Researcher: The surface to be covered is a patch of helix, strands and loops on a Fis family transcriptional regulator from Rheinheimera. The binder is a nanobody, numbered sequentially rather than by an antibody scheme.

Target: MKLTKTCRKIDGYIQKAVAVVEEQAKAEIEGFVSLSYTASFNHFPASLRVICLFTDDNALATAKTSGAEQLLQKWVHKQMFKVGFVLKDARNNVILQSVTDTAGTTTLN

Starting nanobody: QVQLVESGGGLVQAGGSLRLSCAASGFTVSTAYNAWYRQAPGKEREWVAAISRGSGTTKYADSVKGRFTISRDNAKNTVYLQMNSLKPEDTAVYYCYVISIGEYWGQGTQVTVSA

Modelled complex:
């Protein structure tokens, strides 16, 4: 019960933060599709993985060379801070992927 | 706990239509990234369509663009894949995929398109 309420509060904060980042990315980053996240409340916020999805491998490669990856890291850090969480190194929390990748399926099983 | 239940697969003749459903529980579909993947026998699993969290921006693989439509019904907490103008090449097991605080896959639903 108590852990469940805490997880819902944390999820609510993450949802608020990533909604802002997602709107900025949709407006400013070419090839951006969506973002989502995974987290474990046992090691939060270090466990946060914000998954930024791109249309294909070419769009992903462009995002990594254009500075978009660094912008996403900066935006995630800022918005998480505004909701009360300090990410020690946002480079560890932001994952860029192509939607054409096998997202944690065949490899992770 | 998160659960994904796919339905709507079956056998259909080429040119026909099917609507796949992915009923979700344990999270709200509008707060998650939702996608459909498919896997034909002997092939790697491939991404088919996605609907973004929030505003619901949709994206499609080139092979299905113009024929398939992903959508969601927030009141039913369900994501759909409307498949029109089906081809034998669309024969596969279709999987619902969700990212919402974790990654989750459905069990899959078979779609078979006969010539």
């Amino acid at each position: 019960m108590k852990l469940t309420k805490t997880c819902r509060k944390i999820d609510g904060y993450i949802q608020k933060a990533v909604a802002v980042v997602e709107e900025q990315a949709k407006a400013e980053i070419e090839g951006f599709v969506s973002l989502s996240y995974t987290a474990s409340f046992n090691h939060f916020p270090a466990s946060l993985r914000v998954i930024c999805l791109f249309t294909d491998d070419n769009a992903l490669a462009t995002a990594k060379t254009s500075g978009a990856e660094q912008l996403l890291q900066k935006w995630v850090h800022k918005q998480m801070f505004k909701v009360g969480f300090v990410l020690k190194d946002a480079r560890n929390n932001v994952i860029l992927q192509s939607v054409t990748d096998t997202a944690g399926t065949t490899t992770l099983n | 706990q998160v659960q994904l239940v796919e339905s709507g697969g079956g056998l259909v003749q080429a040119g026909g239509s099917l609507r796949l459903s992915c009923a979700a529980s344990g999270f709200t579909v509008s707060t998650a990234y939702n996608a459909w993947y498919r896997q034909a026998p002997g092939k790697e699993r491939e991404w088919v369509a996605a609907i973004s969290r929030g505003s619901g921006t949709t994206k499609y693989a080139d092979s299905v663009k113009g024929r398939f439509t992903i959508s969601r019904d927030n009141a039913k907490n369900t994501v759909y894949l409307q498949m029109n103008s089906l081809k034998p090449e669309d024969t596969a097991v279709y999987y619902c995929y969700v990212i919402s605080i974790g990654e989750y896959w459905g069990q899959g639903t078979q779609v078979t398109v006969s010539a």

Modeller: All structures and changes in binding here are computed, and none is confirmed by measurement. Each design is compared with the best so far, the reference. Initially that is the starting nanobody, which has no reliable pose on the target.

Researcher: Binder Arg53, in CDR2, therefore has no contacts to assign. What does Arg53Phe do to affinity?

Modeller: It lowers predicted affinity. The pose remains uncertain, so contacts cannot explain why. Arginine stays.

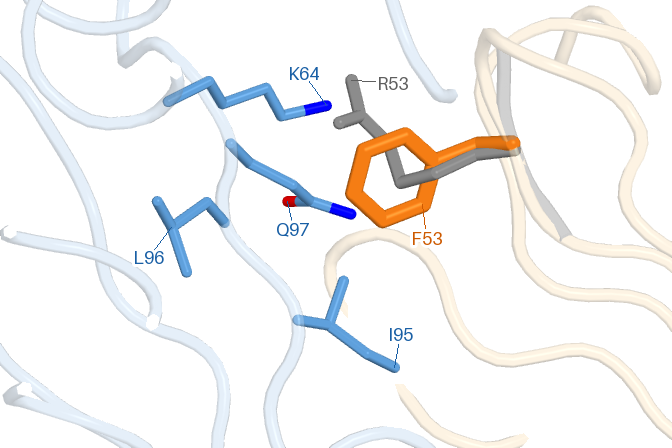
Arg53Phe near target Lys64, Ile95 and Gln97, with the old binder overlaid on the new pose; old side chains are gray, new ones orange and target residues blue. Throughout, dashed lines are the polar contacts of just the one model drawn; the text goes by what most predictions agree on, which may be fewer bonds.

Researcher: Gly102, in CDR3, also has no known partners. What happens when the binder carries Gly102Trp?

Modeller: Predicted binding deteriorates, again without a dependable pose. The loop may need glycine's flexibility or small size, but that is conjecture.

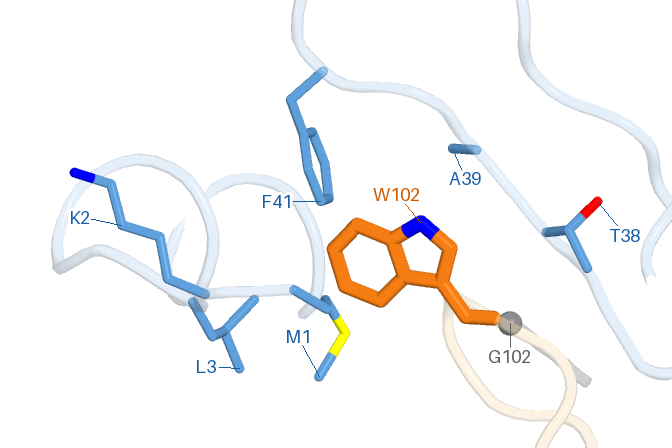
Gly102Trp with target Leu3, Thr38 and Phe41.

Researcher: Its neighbour Ile101 is equally unplaced. Does binding get worse or better with Ile101Leu?

Modeller: Better, the model predicts, and a credible pose appears. Leu101 rests against target Leu3, Asp11, Tyr37 and Phe41, with backbone hydrogen bonds to target Tyr37 and Ala39. Moving the side chain's branch away from the backbone may help it fit this largely hydrophobic pocket. This becomes the reference.

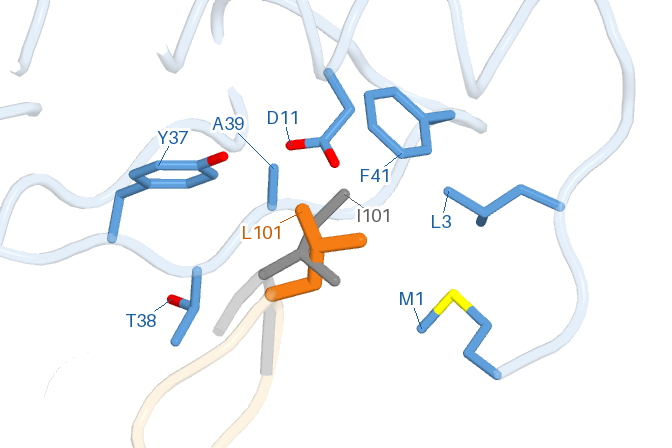
Ile101Leu with target Leu3, Asp11, Tyr37 and Phe41.

Researcher: Glu103, in CDR3, only grazes target Thr38 and Thr106. Characterise the effect of Glu103Arg.

Modeller: Strongly favourable: predicted binding improves greatly. Arg103 lies against target Ile51 and hydrogen bonds to Gln97 and, through backbone, to Thr106. Binder Trp105 also gains contact with target Thr105. An acid may simply be ill suited beside Ile51. The reference now carries Ile101Leu + Glu103Arg.

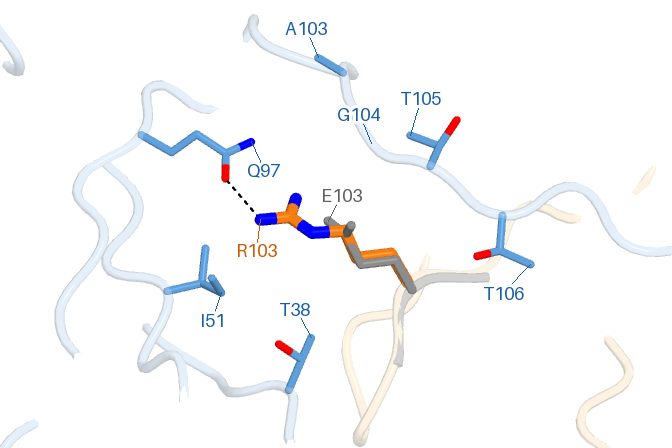
Glu103Arg with target Ile51, Gln97 and Thr106.

Researcher: Leu101 now touches target Met1, Leu3, Asp11, Tyr37 and Phe41. Is binding lower or higher after Leu101Phe?

Modeller: Lower, by prediction. The ring keeps the backbone bond to target Tyr37 but loses Leu3, and binder Ser52 loses its hydrogen bond to target Lys26. A rigid ring probably fits less neatly, so leucine stays.

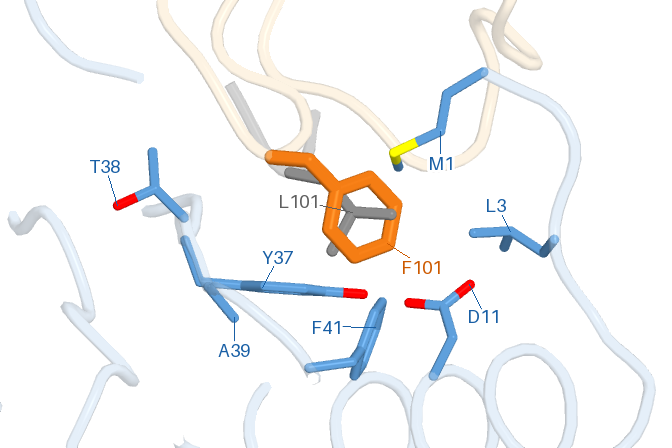
Leu101Phe with target Leu3, Tyr37 and Phe41.

Researcher: Arg103 engages target Ile51, Gln97 and Thr106. What does Arg103Leu do to affinity?

Modeller: Nothing meaningful; predicted affinity holds steady. Leucine gives up the hydrogen bonds and settles against target Thr38 and Leu108. Positive charge thus looks dispensable, and the earlier gain may owe much to removing glutamate. The reference keeps arginine.

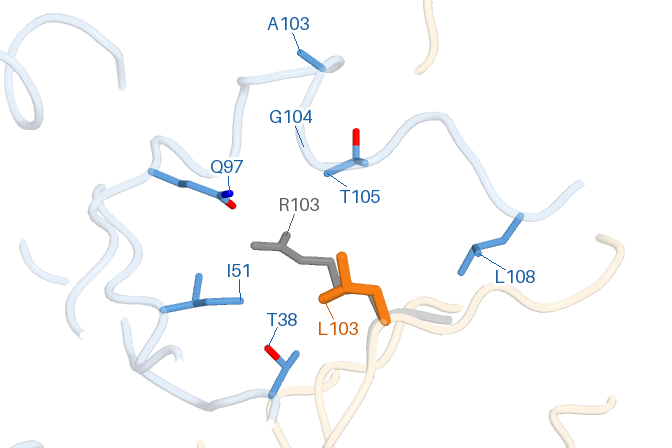
Arg103Leu with target Thr38, Ile51 and Leu108.

Researcher: Binder Tyr33, in CDR1, lies against target Ser34 and Leu53. What happens with Tyr33Val?

Modeller: Predicted binding deteriorates sharply. Valine touches target Leu35 and Ser36 instead, and is probably too short to cover the strands as the ring does. Tyrosine stays.

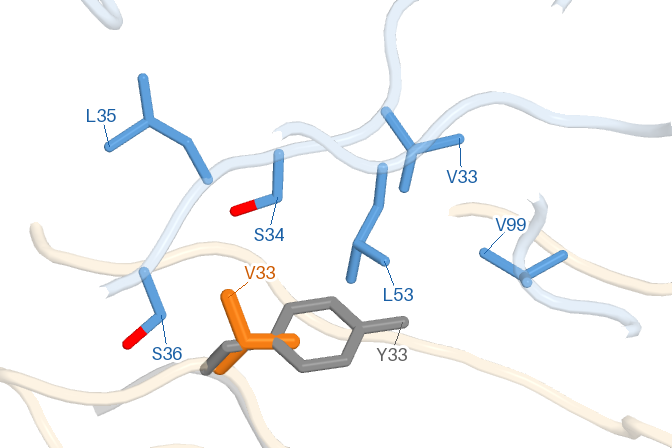
Tyr33Val with target Ser34, Leu35, Ser36 and Leu53.

Researcher: Lys59, in CDR2, leans on target Val33. Does binding get worse or better with Lys59Leu?

Modeller: Worse, most likely. Leucine keeps that contact and adds target Thr55, but binder Ser52 loses target Lys26 and binder Arg53 loses target Ser36. The local gain seems to unsettle the rest of CDR2, so lysine stays.

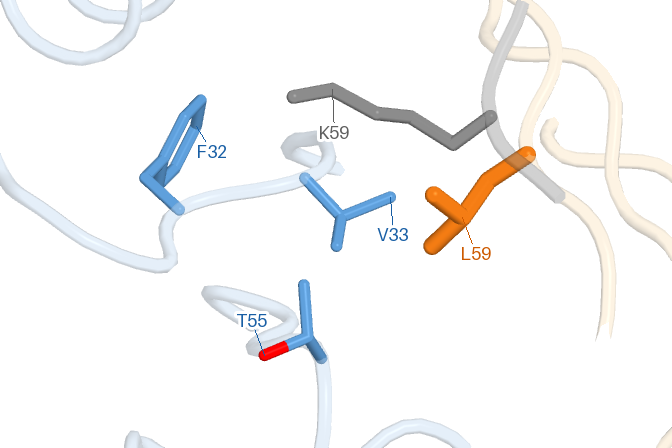
Lys59Leu with target Phe32, Val33 and Thr55.

Researcher: Back to Leu101, in its pocket by target Leu3, Asp11, Tyr37 and Phe41. Characterise the effect of Leu101Tyr.

Modeller: Unfavourable: predicted binding suffers. Tyrosine hydrogen bonds to target Asp11 and reaches Ala39, yet misses Leu3, as phenylalanine does. Binder Arg53 also leaves target Ser36. The extra bond apparently cannot offset a poorer shape, and leucine stays.

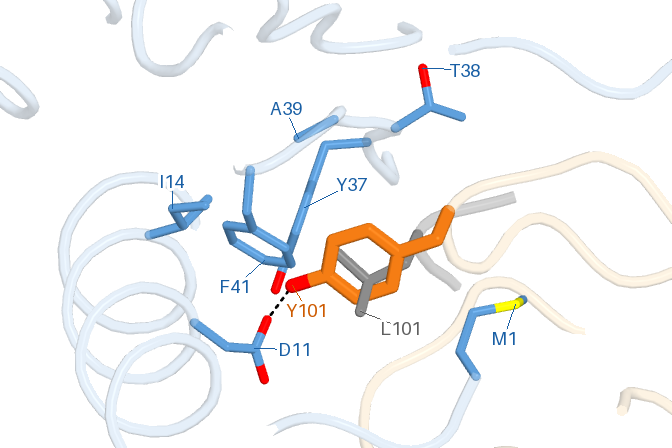
Leu101Tyr with target Asp11, Tyr37, Ala39 and Phe41.

Researcher: Ser100, in CDR3, just brushes target Ser36 and Tyr37. Is binding lower or higher after Ser100Met?

Modeller: Higher, according to the model. Methionine packs against target Tyr37, while binder Tyr97 and Arg103 both gain contact with target Thr105. A longer, flexible, nonpolar side chain plausibly reaches surface that serine leaves uncovered. The reference becomes Ser100Met + Ile101Leu + Glu103Arg.

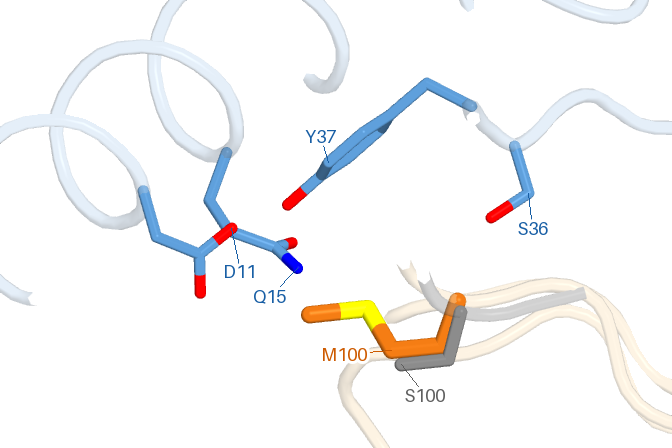
Ser100Met with target Gln15, Ser36 and Tyr37.

Researcher: Binder Tyr33 still covers target Ser34 and Leu53. What does Tyr33Phe do to affinity?

Modeller: Predicted affinity barely moves. Phenylalanine keeps both contacts, while at target Thr105 a hydrogen bond from binder Trp105 appears and the Arg103 contact goes. Given the valine result, the ring seems to matter more than its hydroxyl. The reference keeps tyrosine.

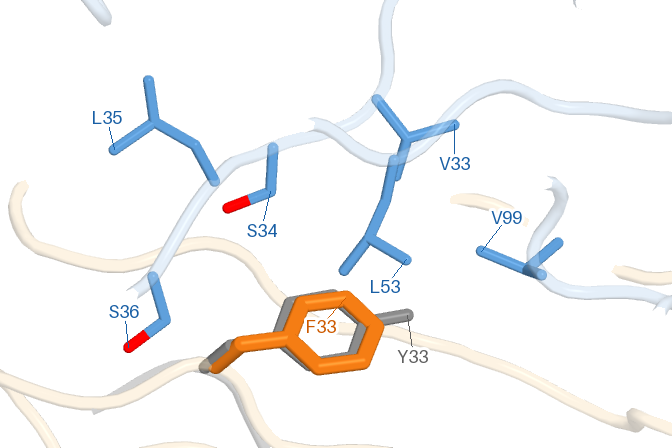
Tyr33Phe with target Ser34 and Leu53.

Researcher: Leu101 touches target Leu3, Asp11, Tyr37 and Phe41. What happens with Leu101Val?

Modeller: Predicted binding deteriorates badly, and the pose becomes unreliable. Valine is shorter and, like the original isoleucine, branches next to the backbone, a shape this site appears to disfavour. Leucine stays.

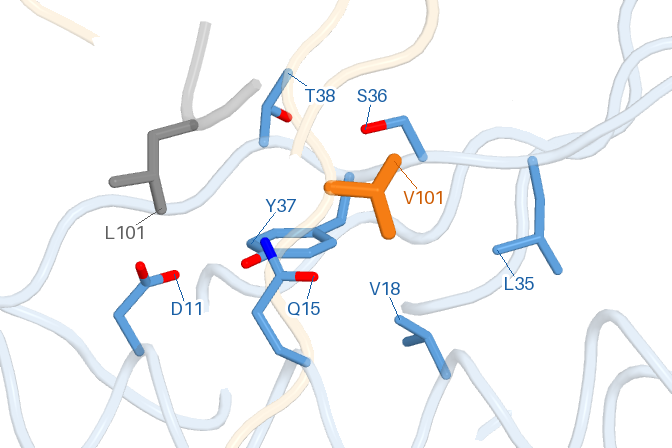
Leu101Val overlaid on the earlier pose, with target Asp11, Gln15 and Tyr37.

Researcher: Binder Arg53 now forms a salt bridge with target Glu22, hydrogen bonds to Gln15 and touches Ser36. Does binding get worse or better with Arg53Val?

Modeller: Much worse, in the prediction. Valine meets target Leu35 and Tyr37, and the nanobody shifts. CDR1 finds new contacts, but the binder's framework Tyr37 loses target Val99 and Thr102. Arginine's reach and charge probably anchor the binder to the polar helix face, so it stays.

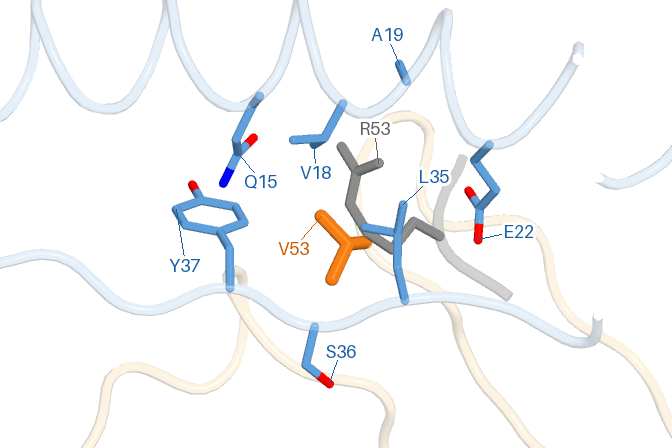
Arg53Val with target Gln15, Glu22, Leu35 and Tyr37.

Researcher: Ser52, in CDR2, hydrogen bonds to target Lys26. Characterise the effect of Ser52Lys.

Modeller: Very unfavourable: predicted binding suffers heavily and no trustworthy pose remains. A long, positive side chain would plausibly crowd and repel target Lys26, whereas serine can accept its hydrogen bond. Serine stays.

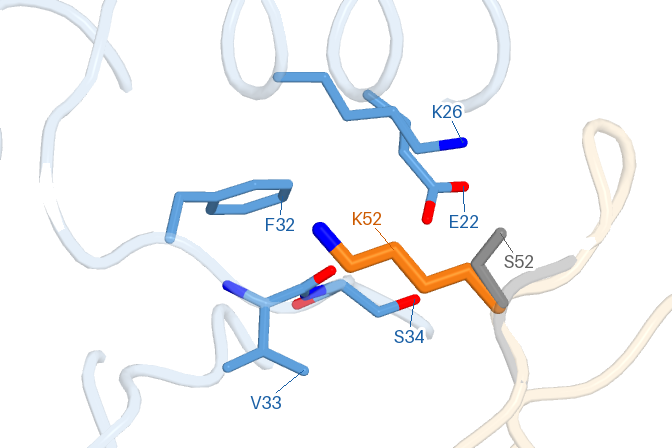
Ser52Lys overlaid on the earlier pose, with target Glu22, Lys26 and Phe32.

Researcher: Leu101 has target Asp11 among its otherwise mostly hydrophobic partners. Is binding lower or higher after Leu101Asp?

Modeller: Far lower, as computed, with no settled pose. Aspartate resembles leucine in outline, but would bury a negative charge beside another acid, which likely explains the loss. Leucine stays.

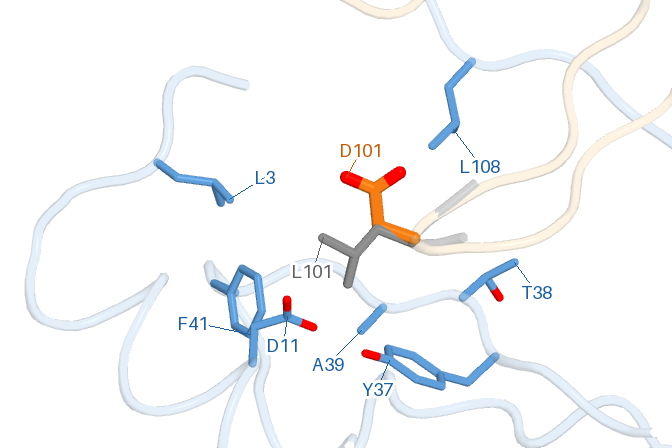
Leu101Asp overlaid on the earlier pose, with target Leu3, Asp11 and Phe41.

Researcher: Ile99, in CDR3, touches target Ser36, Tyr37 and Ile51, with a backbone hydrogen bond to Ser36. What does Ile99Val do to affinity?

Modeller: It lowers predicted affinity steeply. Valine loses target Ile51 and the hydrogen bond. Despite some new contacts elsewhere, binder Met100 leaves target Tyr37 and binder Arg103 leaves Ile51. One missing carbon seems to loosen the loop, so isoleucine stays.

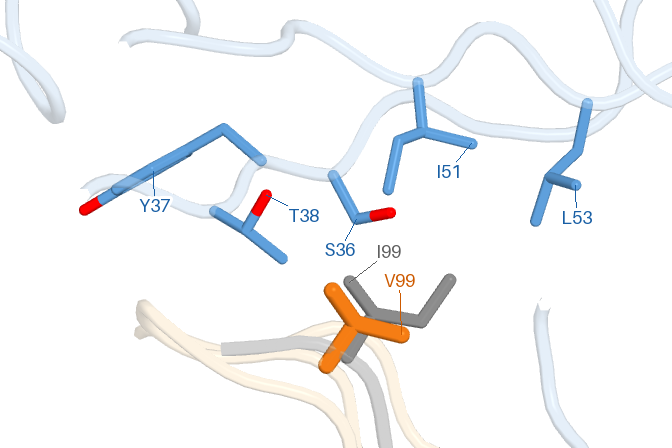
Ile99Val with target Ser36, Tyr37 and Ile51.

Researcher: Tyr104, in CDR3, has no consistent contact with the target. What happens with Tyr104Lys?

Modeller: Predicted binding deteriorates severely. Lysine makes no lasting contact either, but binder Ile99 and Met100 both come away from target Tyr37. The tyrosine may support the loop's shape from within the nanobody, and it is retained.

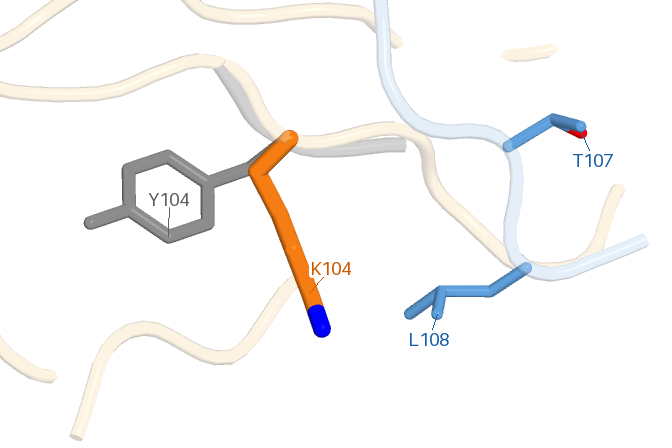
Tyr104Lys with target Thr107 and Leu108.

Researcher: Met100 rests on target Tyr37. Does binding get worse or better with Met100Asn?

Modeller: Considerably worse, the model suggests. Asparagine only skims the nearby strands, and the pose moves. Binder Ser52 loses target Lys26, and binder Tyr97 and Arg103 lose target Thr105. Like serine, it is probably too short and polar to pack here. Methionine stays.

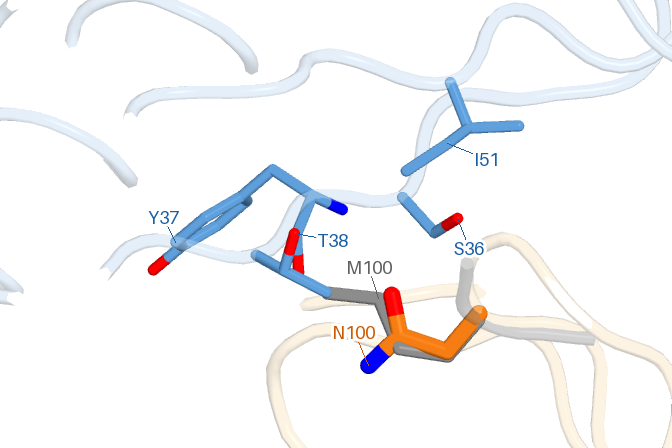
Met100Asn with target Ser36, Tyr37, Thr38 and Ile51, the old binder overlaid on the new pose.

Researcher: Ile99 again, against target Ser36, Tyr37 and Ile51. Characterise the effect of Ile99Leu.

Modeller: Markedly unfavourable in the prediction. Leucine keeps target Ser36 and Ile51 but loses Tyr37. Binder Met100 also loses that tyrosine, and Arg103 loses target Ile51 and Thr105. With both valine and leucine falling short, isoleucine's particular shape seems needed to bridge the two strands. It stays.

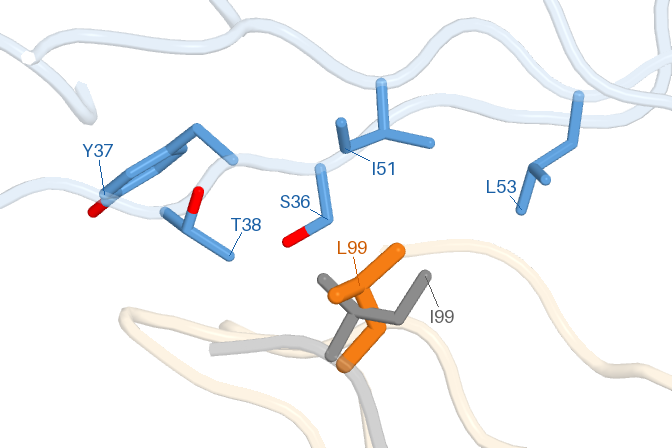
Ile99Leu with target Ser36, Tyr37 and Ile51.

Researcher: Which design is best overall?

Modeller: Ser100Met + Ile101Leu + Glu103Arg, which has a confidently modelled interface and is predicted to bind far better than the start.

Its sequence: QVQLVESGGGLVQAGGSLRLSCAASGFTVSTAYNAWYRQAPGKEREWVAAISRGSGTTKYADSVKGRFTISRDNAKNTVYLQMNSLKPEDTAVYYCYVIMLGRYWGQGTQVTVSA

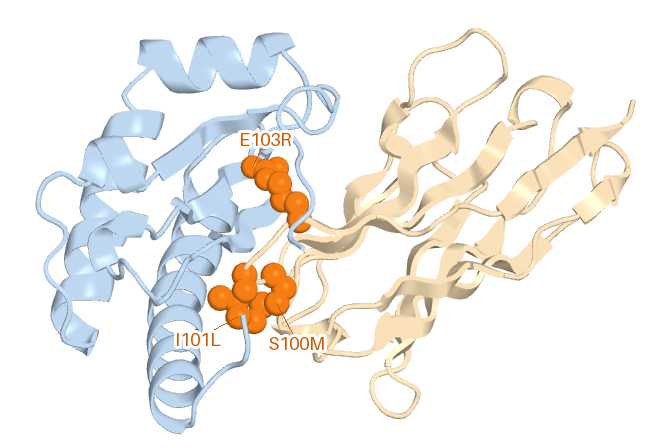
The whole final complex, with the target pale blue, the binder pale orange and the mutated side chains as orange spheres.

Researcher: What does this target want from a binder?

Modeller: The predictions favour a CDR3 fitted closely along the strand carrying target Ser36 and Tyr37. That means isoleucine at binder position 99, a long nonpolar side chain such as methionine at 100, and leucine at 101 for the pocket by target Leu3 and Phe41. Position 103 accepts arginine or leucine, and Tyr104 is worth keeping despite having no steady target contact.

Elsewhere they favour an aromatic ring at binder position 33, over target Ser34 and Leu53, and a polar CDR2. There, Arg53 pairs with target Glu22 and Gln15, while Ser52, Ser55 and Thr57 hydrogen bond to target Lys26, though the last two are untested by mutation. Lysine is preferred to leucine at binder position 59.

They disfavour acids at binder positions 101 and 103, rings or branching next to the backbone at 101, tryptophan at 102, short polar residues at 100 and lysine at 52. Hydrophobic residues are not interchangeable here: leucine is favoured over isoleucine at 101, and the reverse holds at 99.